Scientist: The surface this nanobody covers is an acidic patch, mixed with tyrosines and small hydrophobic residues, on a bacterial CbrC family protein.

The target: MRTYKYFDNVKKNAVFTEQACQFCGSKNDCLEGVYFEKNNIESVCVECLAQSKTSVYIPDEIQSKIVRDRIKKVGELSITPPVAWVQSNEWPVCCDDYMKYIGEWEKTDFINQSSHEEYINYFKKLLDKKMLERIDDIETLIEDLGYDSVAYAFRCIYCNKITIVCQDY

The starting nanobody: QVQLVESGGGLVQAGGSLRLSCAASGITIRNNYMGWYRQAPGKERELVAGIRGPRGKTYYADSVKGRFTISRDNAKNTVYLQMNSLKPEDTAVYYCAAGKRFRSDDFYWGQGTQVTVSS

Folding the sequences together gives this model.
Amino acid sequence: MRTYKYFDNVKKNAVFTEQACQFCGSKNDCLEGVYFEKNNIESVCVECLAQSKTSVYIPDEIQSKIVRDRIKKVGELSITPPVAWVQSNEWPVCCDDYMKYIGEWEKTDFINQSSHEEYINYFKKLLDKKMLERIDDIETLIEDLGYDSVAYAFRCIYCNKITIVCQDY
Amino acid sequence: QVQLVESGGGLVQAGGSLRLSCAASGITIRNNYMGWYRQAPGKERELVAGIRGPRGKTYYADSVKGRFTISRDNAKNTVYLQMNSLKPEDTAVYYCAAGKRFRSDDFYWGQGTQVTVSS
Repeated sequence: MRTYKYFDNVKKNAVFTEQACQFCGSKNDCLEGVYFEKNNIESVCVECLAQSKTSVYIPDEIQSKIVRDRIKKVGELSITPPVAWVQSNEWPVCCDDYMKYIGEWEKTDFINQSSHEEYINYFKKLLDKKMLERIDDIETLIEDLGYDSVAYAFRCIYCNKITIVCQDY
Repeated sequence: QVQLVESGGGLVQAGGSLRLSCAASGITIRNNYMGWYRQAPGKERELVAGIRGPRGKTYYADSVKGRFTISRDNAKNTVYLQMNSLKPEDTAVYYCAAGKRFRSDDFYWGQGTQVTVSS
């Protein structure tokens, strides 16, 4: 499996479809079309995406967070397998580059990753301030991850900071 | 209007297999929670298996883990329950459920399909 700058473990973390790739006919590692620029893209394999047969839609607000080498970084993200966002694309930035997606986390992930720190406090620390302010009941949210809420985990390529993006169904 | 139509129930010997289907209309299964529940005479309705979200994350009751598999075909808008190694205690009416939230009281329900496992 191809390695990616912004996406860890594609086989585990990407969402695949049974539909054959509409560009090459492959049935291997085909991604659902809901994330792509062009209408009527229903299936594209990871290899055709890497060859820019189509591209993932990157919202202007996500592009504008990059200061240096924006075209190159946005270009790389647009050929990266998409995160299965249940809401809008909220790909985080750290150190002037997109962070690397490392999968969906649930309560047990936070327990396992929190060394000497209480796991609820660890979870809070990984959320951005605006997101944390919107959460009425953090304990209920962490219990609901993997059910009606999702936590997308990202790691900065440069400083190894972990950032969590939460979305609700 | 949302409609859920179950099929595939029947009589089967212990150790046998059945595959249930739930055809959905008026709701898109990829974007919603879909579940199989069962109710035996004199007992409360209980979760058997569920599936949710773009990743198709699955949930199973402990009593069926390793024996039952929930799956779906988003193109056909249909959810399946493959039931293997059936036991007499699996005898129940099986219901398909749909809703926006897994932890909700406001599911749409099918009419149910009877599964009877003989000893």

Numbering is sequential along each chain, not an antibody scheme. How do they meet?

Colleague: All structures and binding changes here are predictions, not measurements. The binder's R30 in CDR1 pairs with target E32. In CDR2, its R52, R55 and K57 form salt bridges with target D148, E104 and E106, respectively. Its CDR3 residues R101, F102 and R103 gather around target D144, Y147 and D148.

Scientist: What does P54L+Y59L do in CDR2?

Colleague: The predicted effect is strongly negative. Binder P54 rests on target A84, while Y59 lies against target Y147 and hydrogen-bonds to the backbone of G146. Leucine offers neither proline's rigidity nor tyrosine's ring, and either loss could matter. The mutant has no reliable pose, so the start remains the running best.

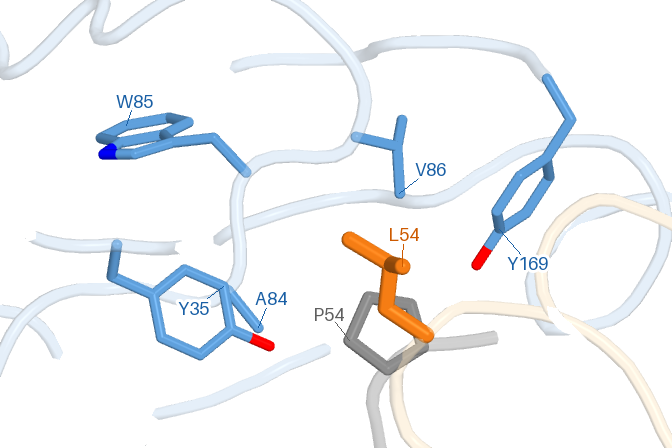
P54L near target A84, V86 and Y169, with the old side chain gray, the new one orange and target residues blue. These views use one predicted model apiece and draw its polar contacts as dashes; a bond that most other predictions lack is treated as absent in the text.

Scientist: And G53N+Y59R+R101S?

Colleague: The modelled interface deteriorates sharply, leaving no dependable pose. Binder R101 forms salt bridges with target D144 and D148, which short, neutral serine cannot do. The ring at 59 also goes, and G53, which grazes target Y169, gains a side chain, so the cause is unresolved.

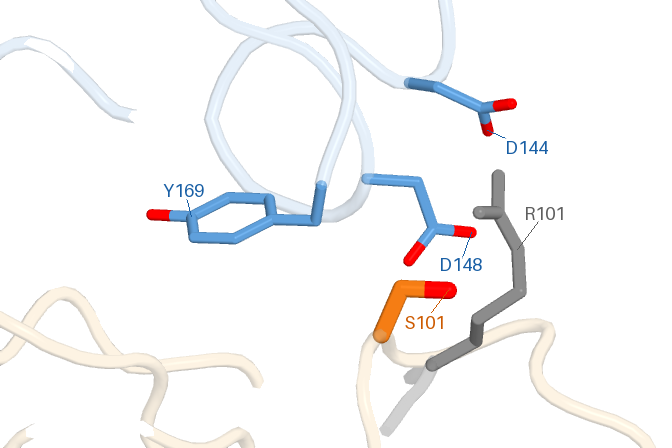
R101S with target D144, D148 and Y169.

Scientist: What about T28D+P54R+D106E?

Colleague: That is predicted to boost binding. Where proline lies on target A84, R54 reaches V15 and V34 and forms a salt bridge with E32. Arginine suits such a spot, with a hydrocarbon stem for the valines and a charged tip for the glutamate. Binder positions 28 and 106 make no lasting contact before or after, so R54 is the likeliest contributor, though it isn't isolated. All three mutations enter the running best.

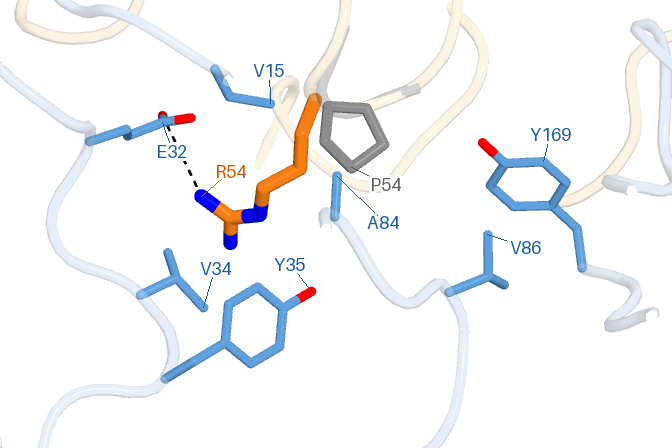
P54R with target V15, E32, V34 and A84.

Scientist: From there, R52Y+R54K+Y59S?

Colleague: The predicted effect is heavily negative. Binder R52 pairs with target D148, hydrogen-bonds to the Y147 backbone and leans on Y169. Tyrosine removes its charge, lysine at 54 keeps the charge but has fewer hydrogen-bond donors, and serine removes the ring at 59. No convincing pose emerges to tell these apart.

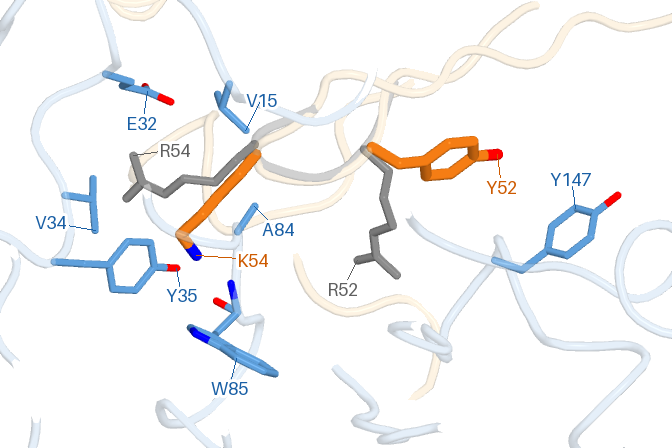
R54K and R52Y laid onto the earlier pose, with target E32, V34 and Y147.

Scientist: How does R30D+G53N+R103Y fare?

Colleague: It is predicted to diminish binding greatly, and its placement is uncertain. Binder R30 pairs with target E32, so aspartate may turn attraction into repulsion. In CDR3, R103 pairs with target D144 and lies along Y147; tyrosine might keep the packing but not the salt bridge. G53N's share is unknown.

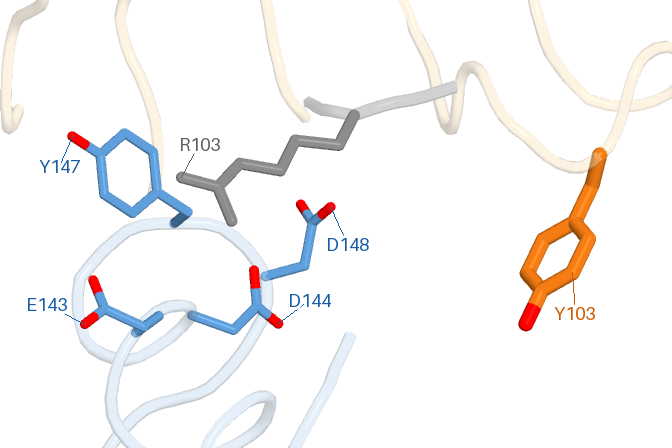
R103Y laid onto the earlier pose, with target D144, Y147 and D148.

Scientist: Then R54N+Y59H+R103K?

Colleague: The modelled interface deteriorates badly, with no trustworthy pose. Asparagine at 54 lacks the reach and charge that serve target E32, and histidine at 59 offers target Y147 a smaller, more polar ring. Lysine at 103 stays positive but lacks arginine's flat end group, which may suit that same tyrosine.

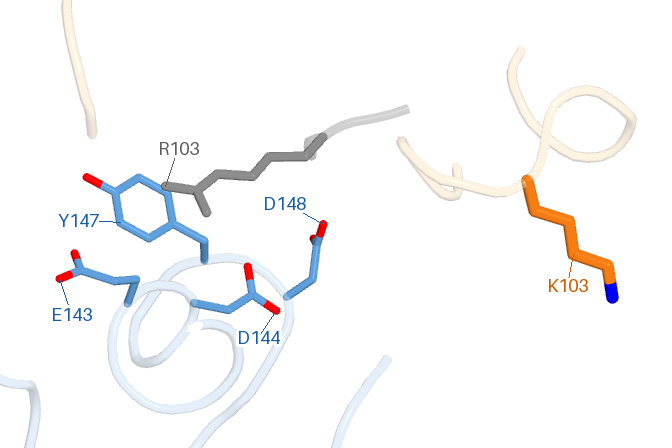
R103K laid onto the earlier pose, with target E143, D144 and Y147.

Scientist: What happens with N31L+G53L+F102Y?

Colleague: A large negative effect is predicted. Binder F102 sits against target Y147, its backbone hydrogen-bonded to D148, and tyrosine adds a hydroxyl that may be hard to accommodate. N31 has no stable contact and G53 hardly any, so without a settled pose the contacts explain little.

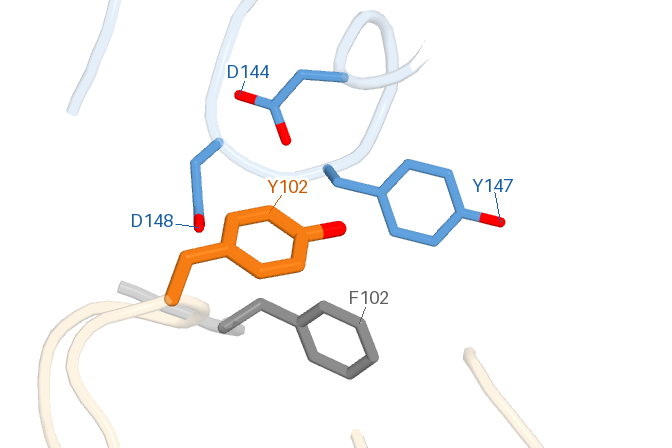
F102Y laid onto the earlier pose, with target D144, Y147 and D148.

Scientist: And G53Q+R101D?

Colleague: Predicted binding diminishes steeply, and no pose is credible. In the running best, R101 lies against target D148 and hydrogen-bonds to the backbone of Y169. Aspartate would bring negative charge to an already acidic spot, a plausible cause, although glutamine at 53 may contribute.

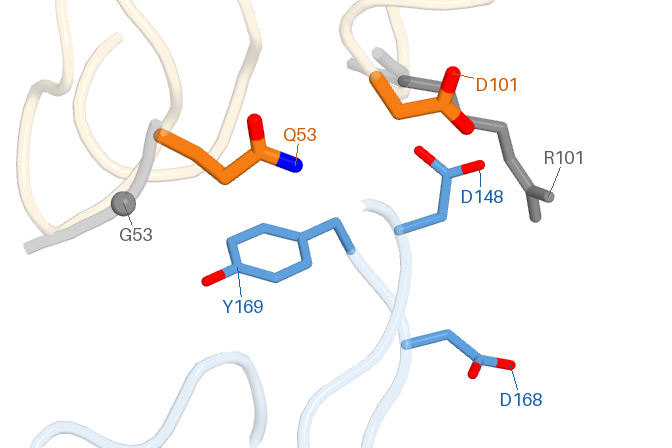
R101D and G53Q with target D148, D168 and Y169.

Scientist: What of R55Y+K100D?

Colleague: The modelled interface deteriorates, and the binder adopts a different pose. Its R55 hydrogen-bonds to the backbone of target K12 and N13 and pairs with E104, whereas Y55 only brushes D148. In CDR3, K100 skims target Y169, while D100 ends up near target E90, where like charges probably repel. The running best stands.

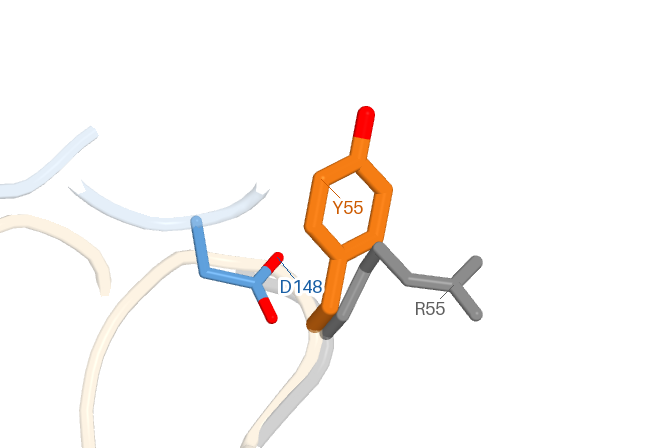
R55Y with target D148, the old binder laid onto the new pose.

Scientist: How about G53M+R55N?

Colleague: The predicted effect is positive. Binder N55 keeps just a hydrogen bond to target E104, and M53 makes no consistent contact. The neighbors rearrange: binder I29 settles on target V34, and R30 lies against Y35 and bonds to the V34 backbone. Meanwhile R30 and R54 lose their salt bridges to target E32, and R54 leaves V34. The benefit may come from this reseating, but neither mutation can take sole credit. Both join the running best.

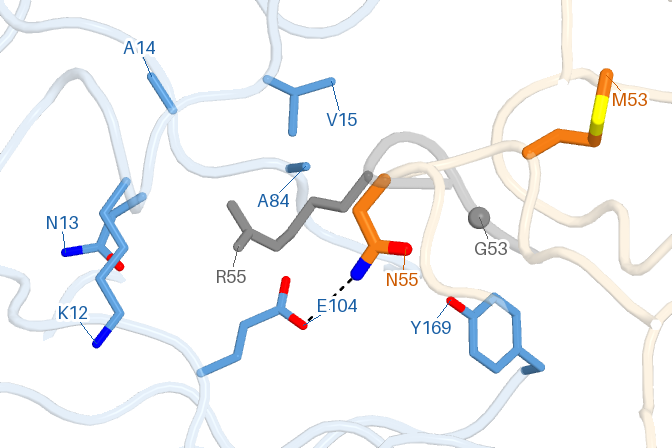
R55N and G53M with target N13, V15, E104 and Y169.

Scientist: On that background, N31V+N55M+Y59F?

Colleague: The modelled interface improves greatly. Binder M55 trades the hydrogen bond with target E104 for packing on V15, a natural partner for a flexible hydrophobic chain. F59 keeps the ring against target Y147 without the bond to G146, suggesting the hydroxyl is dispensable. V31, like the asparagine, only grazes target V86 and Y169.

Elsewhere, binder R30 and R103 gain packing on target V34 and Y147, respectively, while R54 loses a backbone hydrogen bond with Y35 and R101 its packing on Y169. The three mutations are carried forward together.

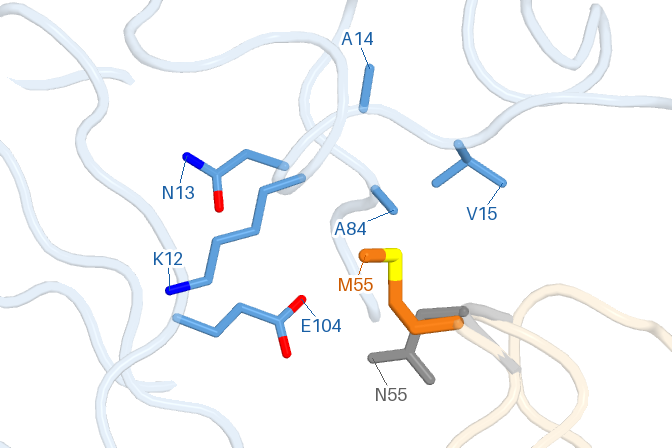
N55M with target N13, V15 and E104.

Scientist: What does K100N+F102W do?

Colleague: It is predicted to diminish binding severely, with no reliable placement. Tryptophan may be too bulky where binder F102 meets target Y147, which would fit the tyrosine mutant too. K100 scarcely contacts target D148 and Y169, but losing its charge near them could also count.

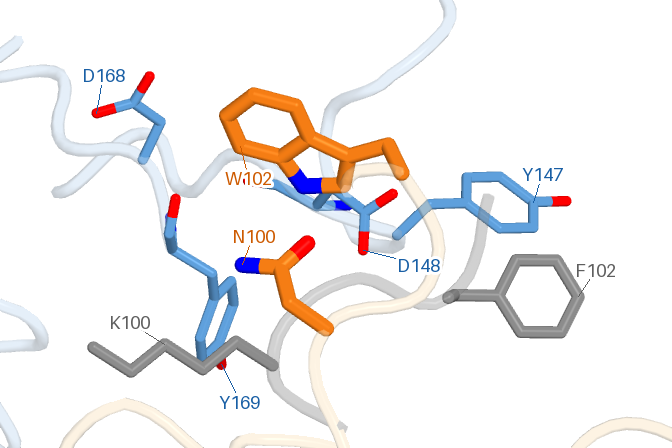
F102W and K100N laid onto the earlier pose, with target Y147, D148 and Y169.

Scientist: And R30E+R54T?

Colleague: The predicted effect is very negative. By now binder R30 lies on target V34 and Y35 and pairs with E37; glutamate holds no steady contact. R54 lies against target A84, V86 and V150, pairs with E104, and hydrogen-bonds to Y169 and the A84 backbone; threonine merely brushes Y35 and Y169.

Binder I29 also leaves target E32. New contacts, from binder N32 to target Y169 and binder R72 to target E32, apparently cannot make up for the lost reach and charge.

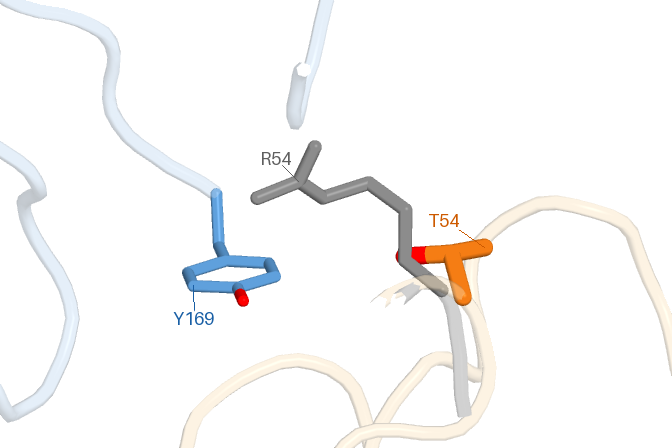
R54T with target Y169, the old binder laid onto the new pose.

Scientist: How does R30T+K57R+R103S turn out?

Colleague: The modelled interface deteriorates drastically, and the pose is undetermined. Threonine at 30 and serine at 103 cannot form the salt bridges to target E37 and D144. Binder K57 pairs with target E106 and rests on G146. Arginine could in principle do likewise, so this says little about K57R alone.

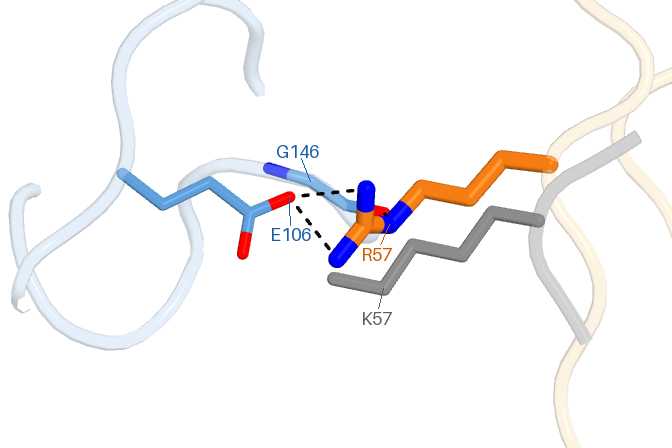
K57R with target E106 and G146.

Scientist: What about R52N+F59G+R101N?

Colleague: The prediction is for greatly diminished binding, without a believable pose. The binder's R52 and R101 both meet target D148 and Y169, and asparagines are shorter and uncharged. Glycine also strips the ring that covers target Y147. Any of these losses might suffice.

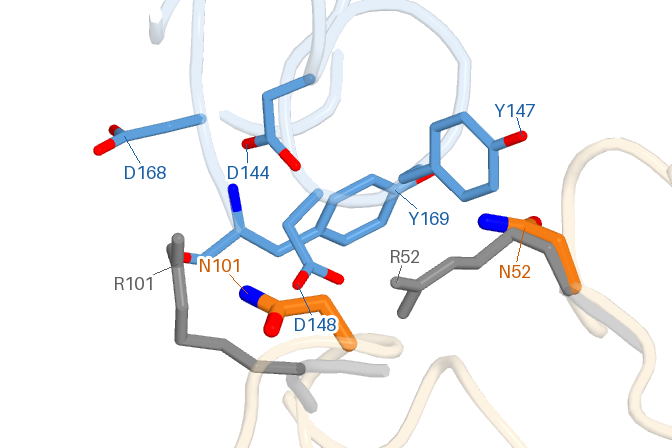
R101N and R52N laid onto the earlier pose, with target Y147, D148 and Y169.

Scientist: And R54L+F59S+R101K?

Colleague: The predicted effect is strongly negative, with no secure pose. Leucine at 54 could suit target V86 and V150 but cannot pair with E104. Serine gives up the ring on target Y147, and lysine at 101 may not reproduce arginine's fit against D148 and Y169. The running best is unchanged.

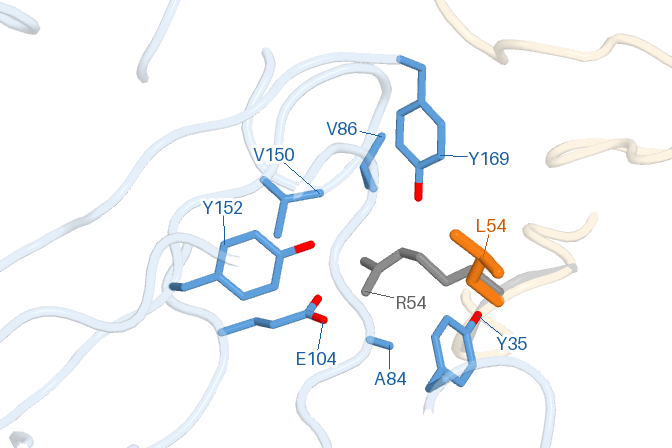
R54L laid onto the earlier pose, with target A84, V86, E104 and V150.

Scientist: Which design comes out best overall?

Colleague: The one carrying T28D+N31V+G53M+P54R+R55M+Y59F+D106E. It is predicted to bind far better than the start, with a confidently modelled interface.

Its sequence: QVQLVESGGGLVQAGGSLRLSCAASGIDIRVNYMGWYRQAPGKERELVAGIRMRMGKTFYADSVKGRFTISRDNAKNTVYLQMNSLKPEDTAVYYCAAGKRFRSDEFYWGQGTQVTVSS

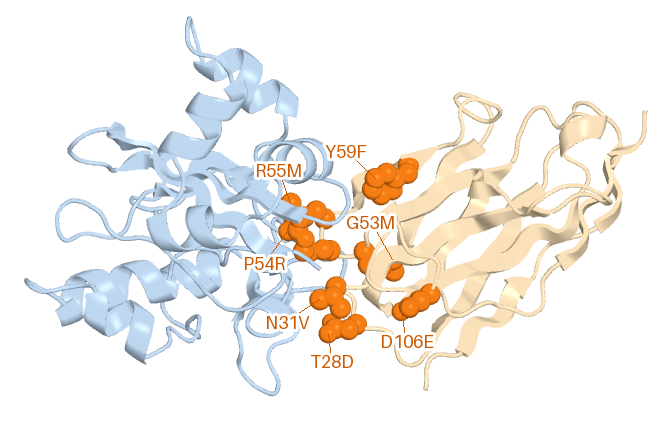
The final complex, target pale blue and binder pale orange, with side chains that differ from the start as orange spheres.

Scientist: So what does this target want from a binder?

Colleague: The predictions favor long, positive side chains that both pack and reach its acids: binder R30 for target E37, R52 and R101 for D148, R54 for E104, K57 for target E106, and R103 for D144. They also favor hydrophobic cover, with binder F59 and F102 on target Y147, I29 on V34, and M55 on V15. Position 55 shows that not every salt bridge needs keeping.

They disfavor acidic or short replacements for those retained arginines, loss of the six-membered ring at 59, and larger rings at 102. Even lysine at 54, 101 or 103 appears only in mutants with much weaker predicted binding. Since mutations always come in groups, these preferences remain inferences.